# Shaping an antibody against a DUF1311 domain protein

A helical glycine, with no side chain to shield its backbone, sits in the middle of this binding site. It belongs to the target, a DUF1311 domain-containing protein from Alphaproteobacteria. All structures and binding outcomes here come from computation, not experiment.

Target sequence: MKRLAFLIAAMLATVTVAHAQQIPRYDAAAYCRQISDTGGGSAVVYNGCMDMEQNAYNKRKPQWPSLPAKTRAYCDSLARMGGGGSYTVLDGCIDMEIGAVGSTPALALEWQGTYL

Starting antibody Fv: VH: QVQLTESGPGLVAPSQSLSITCTVSGFSSTTYSDHWVRQPPGKGLEWLVVILSDDTKSYNSALKSRLSISKDNSKSQVFLKMNSLQTDDTAMYYCARNVSMQYWGQGTTLTVSS VL: DIELTQSPATLSVTPGDSVSLSCRASQSVLGFLHWYQQKSHESPRLLIKYAKYLMSGIPSRFSGSGSGTDFTLSINSVETEDFGMYFCQQVFSDSLTFGGGTKLEIK

Predicted complex (target, then binder):
């Protein structure tokens, strides 16, 4: 009596765990030097800019992993358009993407007057 | 609880100098900026000067020649000096802390009277 | 210096009304503009920093908008505690300036 042996192919499933990305690291100091130069090289403007960057960073750091991947990629790209990146620009972009469900945005691009 | 308290001479004669002290308590950060702002009776706010955490100073452009600011971190004090006082320097004088001026004292009145 | 023009100078309203206060800068300050409230016999109180960021403890009926030269403070459904002076301040120069103020008073 011959019995047929069934070959069970063991498939090793490689599980790739998608890690929630940490908030991007930007050179906020370089961004704020550029902003300060627009204001005549003012140390007061530089410090105000850095404070604004810190507030935007603090707001978005804990929320970043829970944002849709498309929102993260789009807003990171937008925030870097001026060079080293800006958390203020990132914050405005995220507000527009989240707040835009069912409404017309009037948002972060307007607040700078010139997006560069 | 953060508290700022201004103290000054109250009444001075024209042509004299003003010295006002701001004393800060309950503030836990080691990085801070301090401003002086004044308000003439029944009028608006006028910003005077800031000292940044690195001791960089910036002044109201119209008053710069008459103003100086200094601090003593060991006593948590900020000092305003204003020279060549005139009657239109009569105002409430406030100190405020942080870049965005989040914390304010209750103010001290200066009267310049001849 | 960058001049800030606030309008109207006085705004008389009934509690429950919604209002908008204007601040116009003589040149662009980007978003570097703060809003303060000052009630009678009190120190100024920071309401909104950098045009749109509401300070902790400020009621959500307050909001700010604008960039460049034109800024608005909005109060949705004014309450009796909201009457007083409102000042804007630019922080986009070495010589900071306040606007002349808007008085919000009961009609």

The prefixes H: and L: mark the antibody's heavy and light chains, numbered sequentially along each; unprefixed residues, such as that glycine, Gly48, are the target's. Each mutant is built on and compared with the working design, the best so far.

## 1. H:L52G + L:K49Q

Problem: What follows from removing a CDR-H2 side chain and neutralizing a framework lysine?

Solution: Predicted affinity decreases sharply. H:Leu52 packs against Ala43, and L:Lys49 hydrogen-bonds to Asn55. Glycine cannot supply that packing and glutamine lacks the charge, so either could be responsible. The mutant has no reliable pose to inspect.

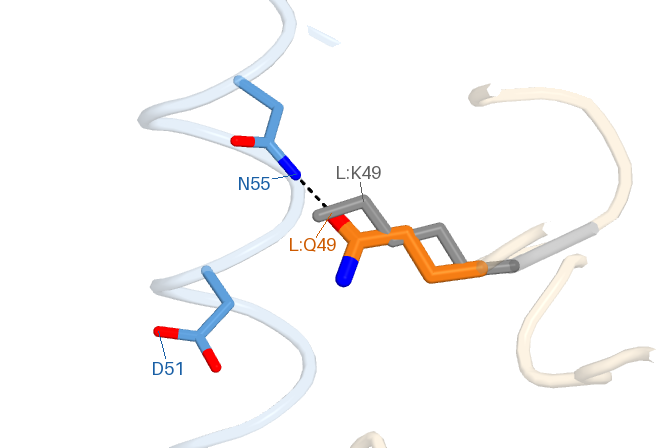
L:K49Q near Asp51 and Asn55, with the old side chain gray, the new one orange and target residues blue. Each close-up shows one of several predicted models, with close polar atoms joined by dashes; the description keeps to bonds found in a majority of the models.

## 2. H:T31S + H:K57T + L:G31L

Problem: Can three positions without steady target contacts make a difference?

Solution: The modelled interface improves, and this becomes the working design. In CDR-L1, L:Leu31 now packs against Met52, while both heavy-chain positions still lack steady contacts. The hydrophobic pairing is a plausible cause, though it is not tested alone.

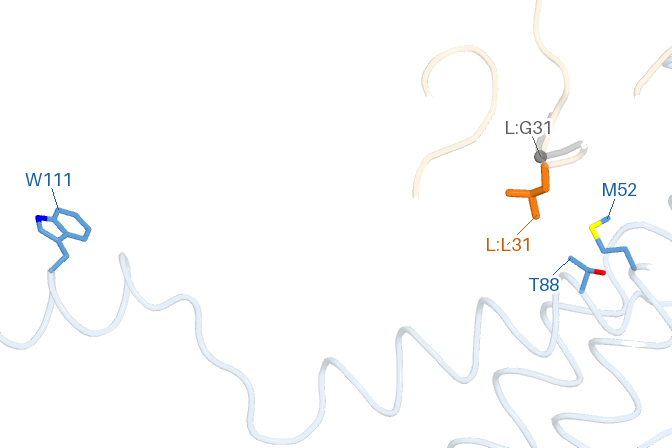
L:G31L with Met52, Thr88 and Trp111.

## 3. H:S58I + L:S93V

Problem: How do branched hydrophobic residues fare in place of two serines?

Solution: They are predicted to weaken binding greatly. H:Ser58 in CDR-H2 grazes Val44, and L:Ser93 in CDR-L3 brushes Ser42, Val44 and Val45. Larger side chains may crowd this patch, but no dependable pose shows whether they do.

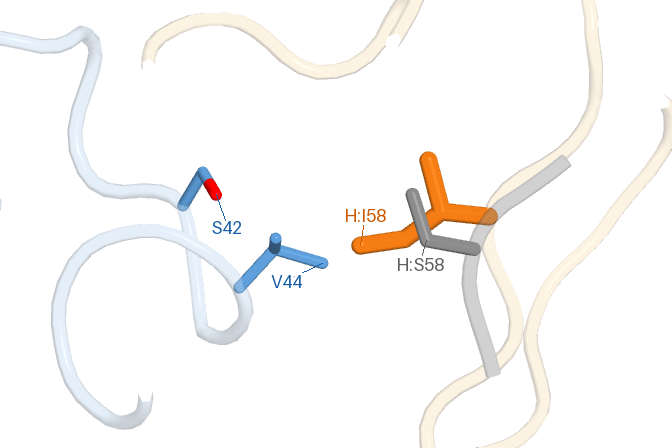
H:S58I beside Ser42 and Val44.

## 4. H:S100N + L:Y50A

Problem: What if a CDR-H3 serine grows while a CDR-L2 tyrosine shrinks?

Solution: The modelled interface deteriorates severely, leaving the pose uncertain. L:Tyr50 lies against Gly48, Asp51 and Met52, hydrogen-bonding to Asp51 and the Gly48 backbone. Alanine has neither ring nor hydroxyl, making it the likelier culprit, since H:Ser100 only skims Asp51.

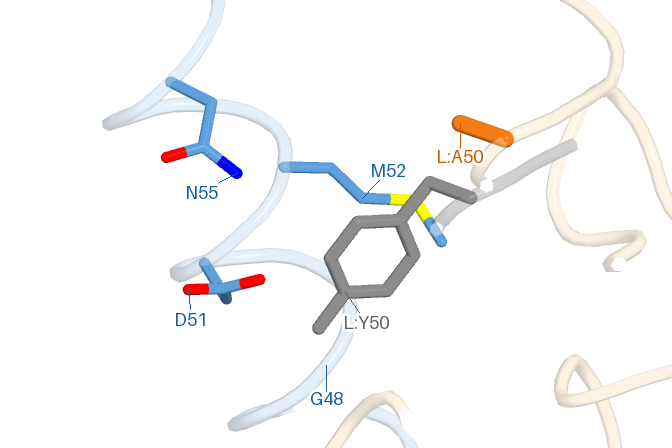
L:Y50A with Gly48, Asp51, Met52 and Asn55.

## 5. H:S100R + L:Y50L

Problem: How do arginine and leucine do at those same positions?

Solution: Predicted affinity again decreases steeply, with no trustworthy pose. Leucine is hydrophobic but cannot reproduce the tyrosine's flat face or hydrogen bonds. Arginine could in principle pair with Asp51, but its own effect cannot be separated out.

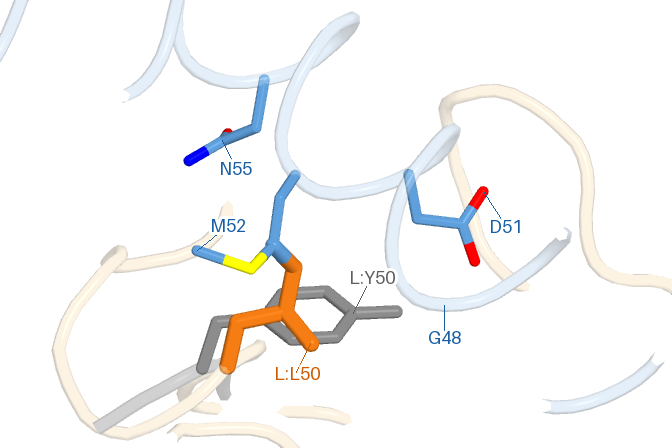
L:Y50L with Gly48, Asp51, Met52 and Asn55.

## 6. L:L31A + L:Y53D

Problem: What comes of trimming the new leucine and making CDR-L2 more acidic?

Solution: The pair is predicted to weaken binding. L:Ala31 still packs against Met52 and also meets Trp111. L:Tyr53 hydrogen-bonds to Asp91, whereas L:Asp53 holds no steady contact. Losing that bond and bringing negative charge toward an acidic patch probably contribute.

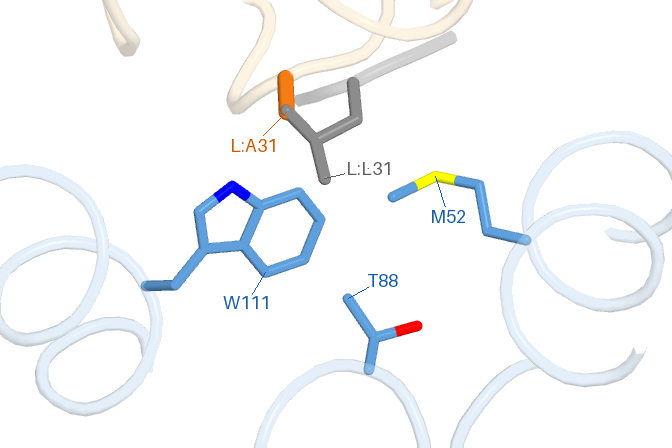
L:L31A with Met52, Thr88 and Trp111.

## 7. L:L30I + L:Y53F + L:S93L

Problem: What do two conservative substitutions and a larger CDR-L3 residue do together?

Solution: The modelled interface deteriorates drastically, and the antibody cannot be placed reliably. Phenylalanine lacks the hydroxyl that L:Tyr53 offers Asp91. Isoleucine reshapes the side chain that L:Leu30 rests on Ile35, and leucine adds bulk near Val44 and Val45. Any of these could matter.

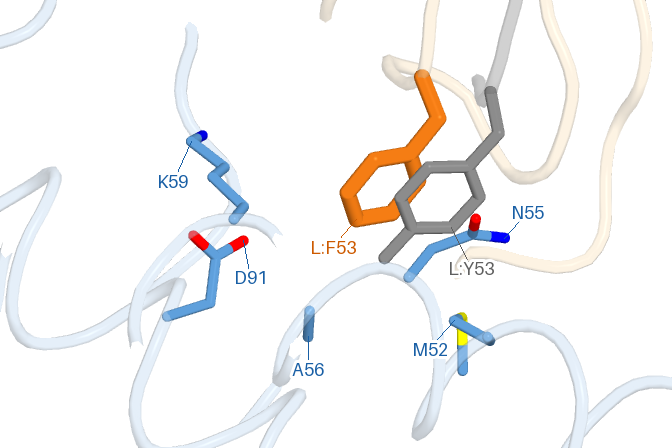
L:Y53F with Met52, Asn55, Ala56, Lys59 and Asp91.

## 8. L:K52T + L:S93W + L:L96I

Problem: What happens when CDR-L2 loses a charge and CDR-L3 is reshaped?

Solution: Predicted affinity decreases by a wide margin, without a credible pose. L:Lys52 forms salt bridges with Asp91 and Asp95, which threonine cannot. Tryptophan may overfill the space around L:Ser93, and isoleucine may disturb the packing of L:Leu96 on Val44.

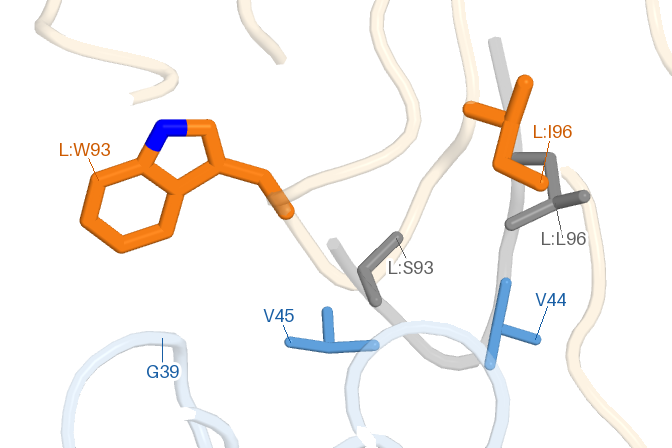
L:S93W + L:L96I with Gly39, Val44 and Val45.

## 9. H:N98G + H:V99I

Problem: How does CDR-H3 respond when one residue shrinks and its neighbour lengthens?

Solution: This mutant is predicted to strengthen binding and is carried forward. H:Val99 packs against Asn47; H:Ile99 keeps that contact and extends to Asp51. Neither H:Asn98 nor H:Gly98 steadily touches the target, though glycine might help the loop settle.

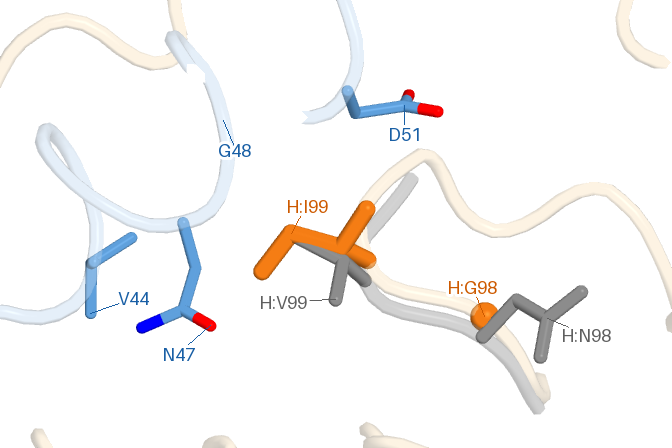
H:V99I + H:N98G with Val44, Asn47, Gly48 and Asp51.

## 10. L:Y50R + L:K52E + L:L96H

Problem: What results from rearranging CDR-L2's charges and putting histidine in CDR-L3?

Solution: The modelled interface deteriorates badly, with no convincing pose. Glutamate would be expected to repel Asp91 and Asp95, the salt-bridge partners of L:Lys52. Arginine gives up the aromatic ring over Gly48, and histidine brings polarity to the hydrophobic Val44 contact.

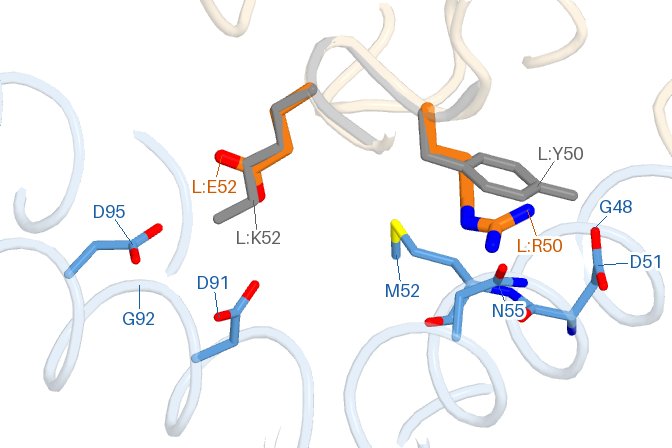
L:Y50R + L:K52E laid onto the working design's pose, with Gly48, Asp51, Met52, Asp91 and Asp95.

## 11. H:S100T + L:L31D + L:L96Y

Problem: What if two leucines become aspartate and tyrosine, and a serine becomes threonine?

Solution: A large decrease in predicted affinity follows, and the pose is unresolved. L:Leu31 by now packs against Met52 and Tyr115, surroundings probably ill suited to a carboxylate. Added bulk near Val44 from L:Tyr96, or near Asp51 from H:Thr100, could also interfere.

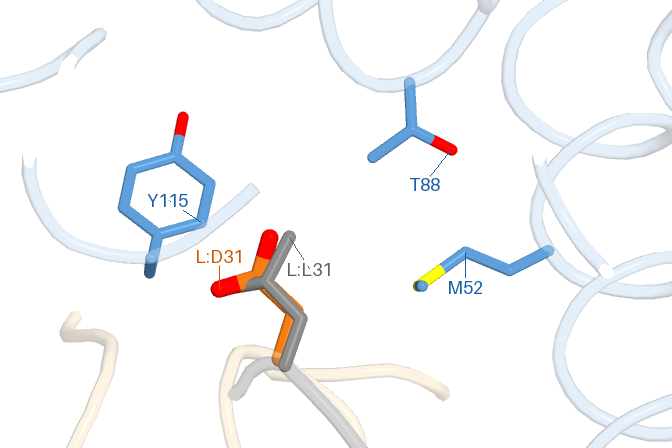
L:L31D with Met52, Thr88 and Tyr115.

## 12. H:S58A + L:V91A

Problem: What does alanine do at two positions that only graze the target?

Solution: Predicted affinity increases, giving a new working design. H:Ala58 in CDR-H2 brushes Val44 and L:Ala91 in CDR-L3 brushes Val45, just as their predecessors do. The contacts do not explain the gain.

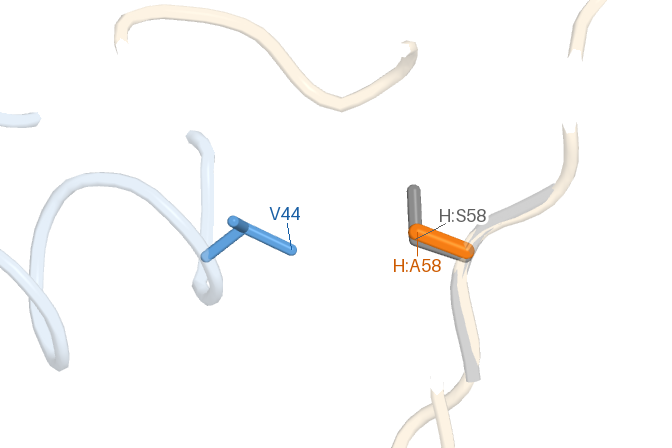
H:S58A beside Val44.

## 13. H:I99L + L:F32A

Problem: How does an isomer swap in CDR-H3 combine with removing a CDR-L1 ring?

Solution: Together they are predicted to weaken binding substantially, and no firm pose emerges. L:Phe32 covers Ile35, Gly48, Cys49 and Met52, a hydrophobic patch that alanine probably cannot fill. Leucine may also fit Asn47 and Asp51 less well than H:Ile99.

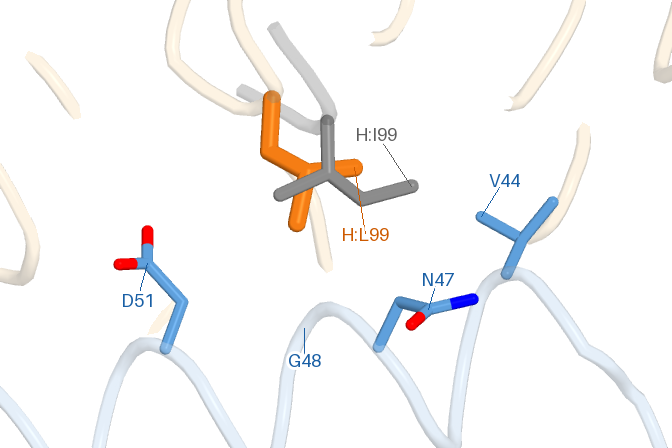
H:I99L with Val44, Asn47, Gly48 and Asp51.

## 14. H:I99T + L:Y50L + L:Y53I

Problem: Can aliphatic residues replace both CDR-L2 tyrosines, alongside a polar CDR-H3 substitution?

Solution: The modelled interface deteriorates heavily, beyond any reliable pose. L:Tyr53 now packs against Asn55, Ala56, Lys59 and Asp91 while keeping its hydrogen bond. Neither leucine nor isoleucine can donate a side-chain hydrogen bond, and threonine shortens H:Ile99, so the losses plausibly add up.

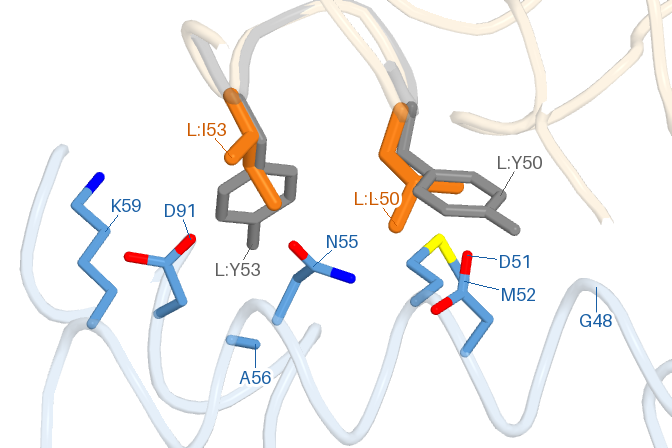
L:Y50L + L:Y53I laid onto the working design's pose, with Gly48, Asp51, Met52, Asn55 and Asp91.

## 15. L:K49D + L:F92Y

Problem: What follows from reversing a framework charge and adding a CDR-L3 hydroxyl?

Solution: Predicted affinity decreases markedly. L:Lys49 now forms a salt bridge with Asp51, whereas L:Asp49 puts a like charge beside it. L:Tyr92 keeps the packing on Gly39 and Val45 and trades packing on Thr38 for a hydrogen bond. L:Phe32 gains contact with Val45, and L:Leu96 with Val44. Repulsion probably outweighs these additions.

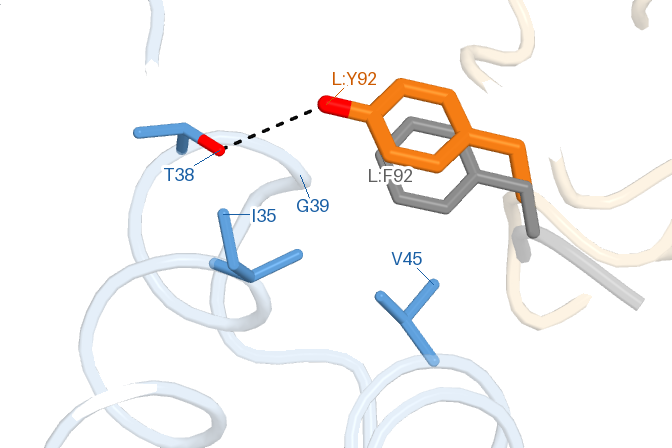
L:F92Y with Ile35, Thr38, Gly39 and Val45.

## What the target wants

The best design is mutant 12, with a confidently modelled interface and far higher predicted affinity than the start. It carries H:T31S + H:K57T + H:S58A + H:N98G + H:V99I + L:G31L + L:V91A.

Final sequence: VH: QVQLTESGPGLVAPSQSLSITCTVSGFSSTSYSDHWVRQPPGKGLEWLVVILSDDTTAYNSALKSRLSISKDNSKSQVFLKMNSLQTDDTAMYYCARGISMQYWGQGTTLTVSS VL: DIELTQSPATLSVTPGDSVSLSCRASQSVLLFLHWYQQKSHESPRLLIKYAKYLMSGIPSRFSGSGSGTDFTLSINSVETEDFGMYFCQQAFSDSLTFGGGTKLEIK

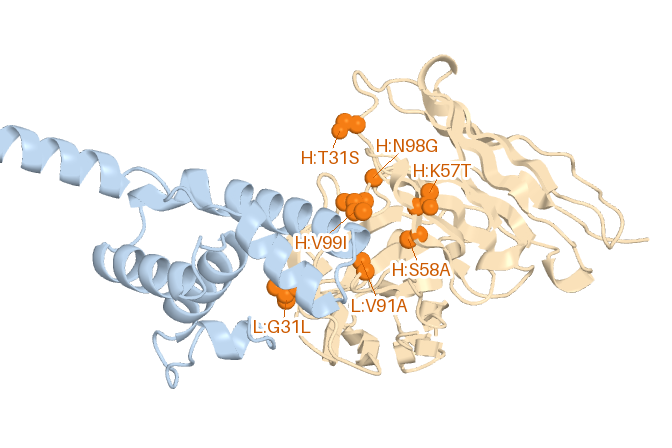
The final complex, with the target pale blue, the antibody pale orange and side chains that differ from the start as orange spheres.

The predictions favor an aromatic centre: L:Phe32 and L:Tyr50 over Gly48 and Met52, with the tyrosine also hydrogen-bonding to the Gly48 backbone and Asp51. The target's aspartates suit donors and positive charge, with L:Lys49 at Asp51, L:Tyr53 at Asp91, and L:Lys52 at Asp91 and Asp95, despite nearby Lys59.

Around this centre, the favored design sets hydrophobic side chains against the helices: L:Leu30 on Ile35, L:Leu31 on Met52, L:Phe92 on Thr38, Gly39 and Val45, H:Leu52 on Ala43, and H:Ile99 on Asn47 and Asp51. L:Asp94 hydrogen-bonds to Ser42.

The predictions argue against acidic residues facing the aspartates or Met52, against losing the central rings, and against enlarging H:Ala58, H:Ser100 or L:Ser93. Because every mutant combines substitutions, these position-by-position preferences remain inferences.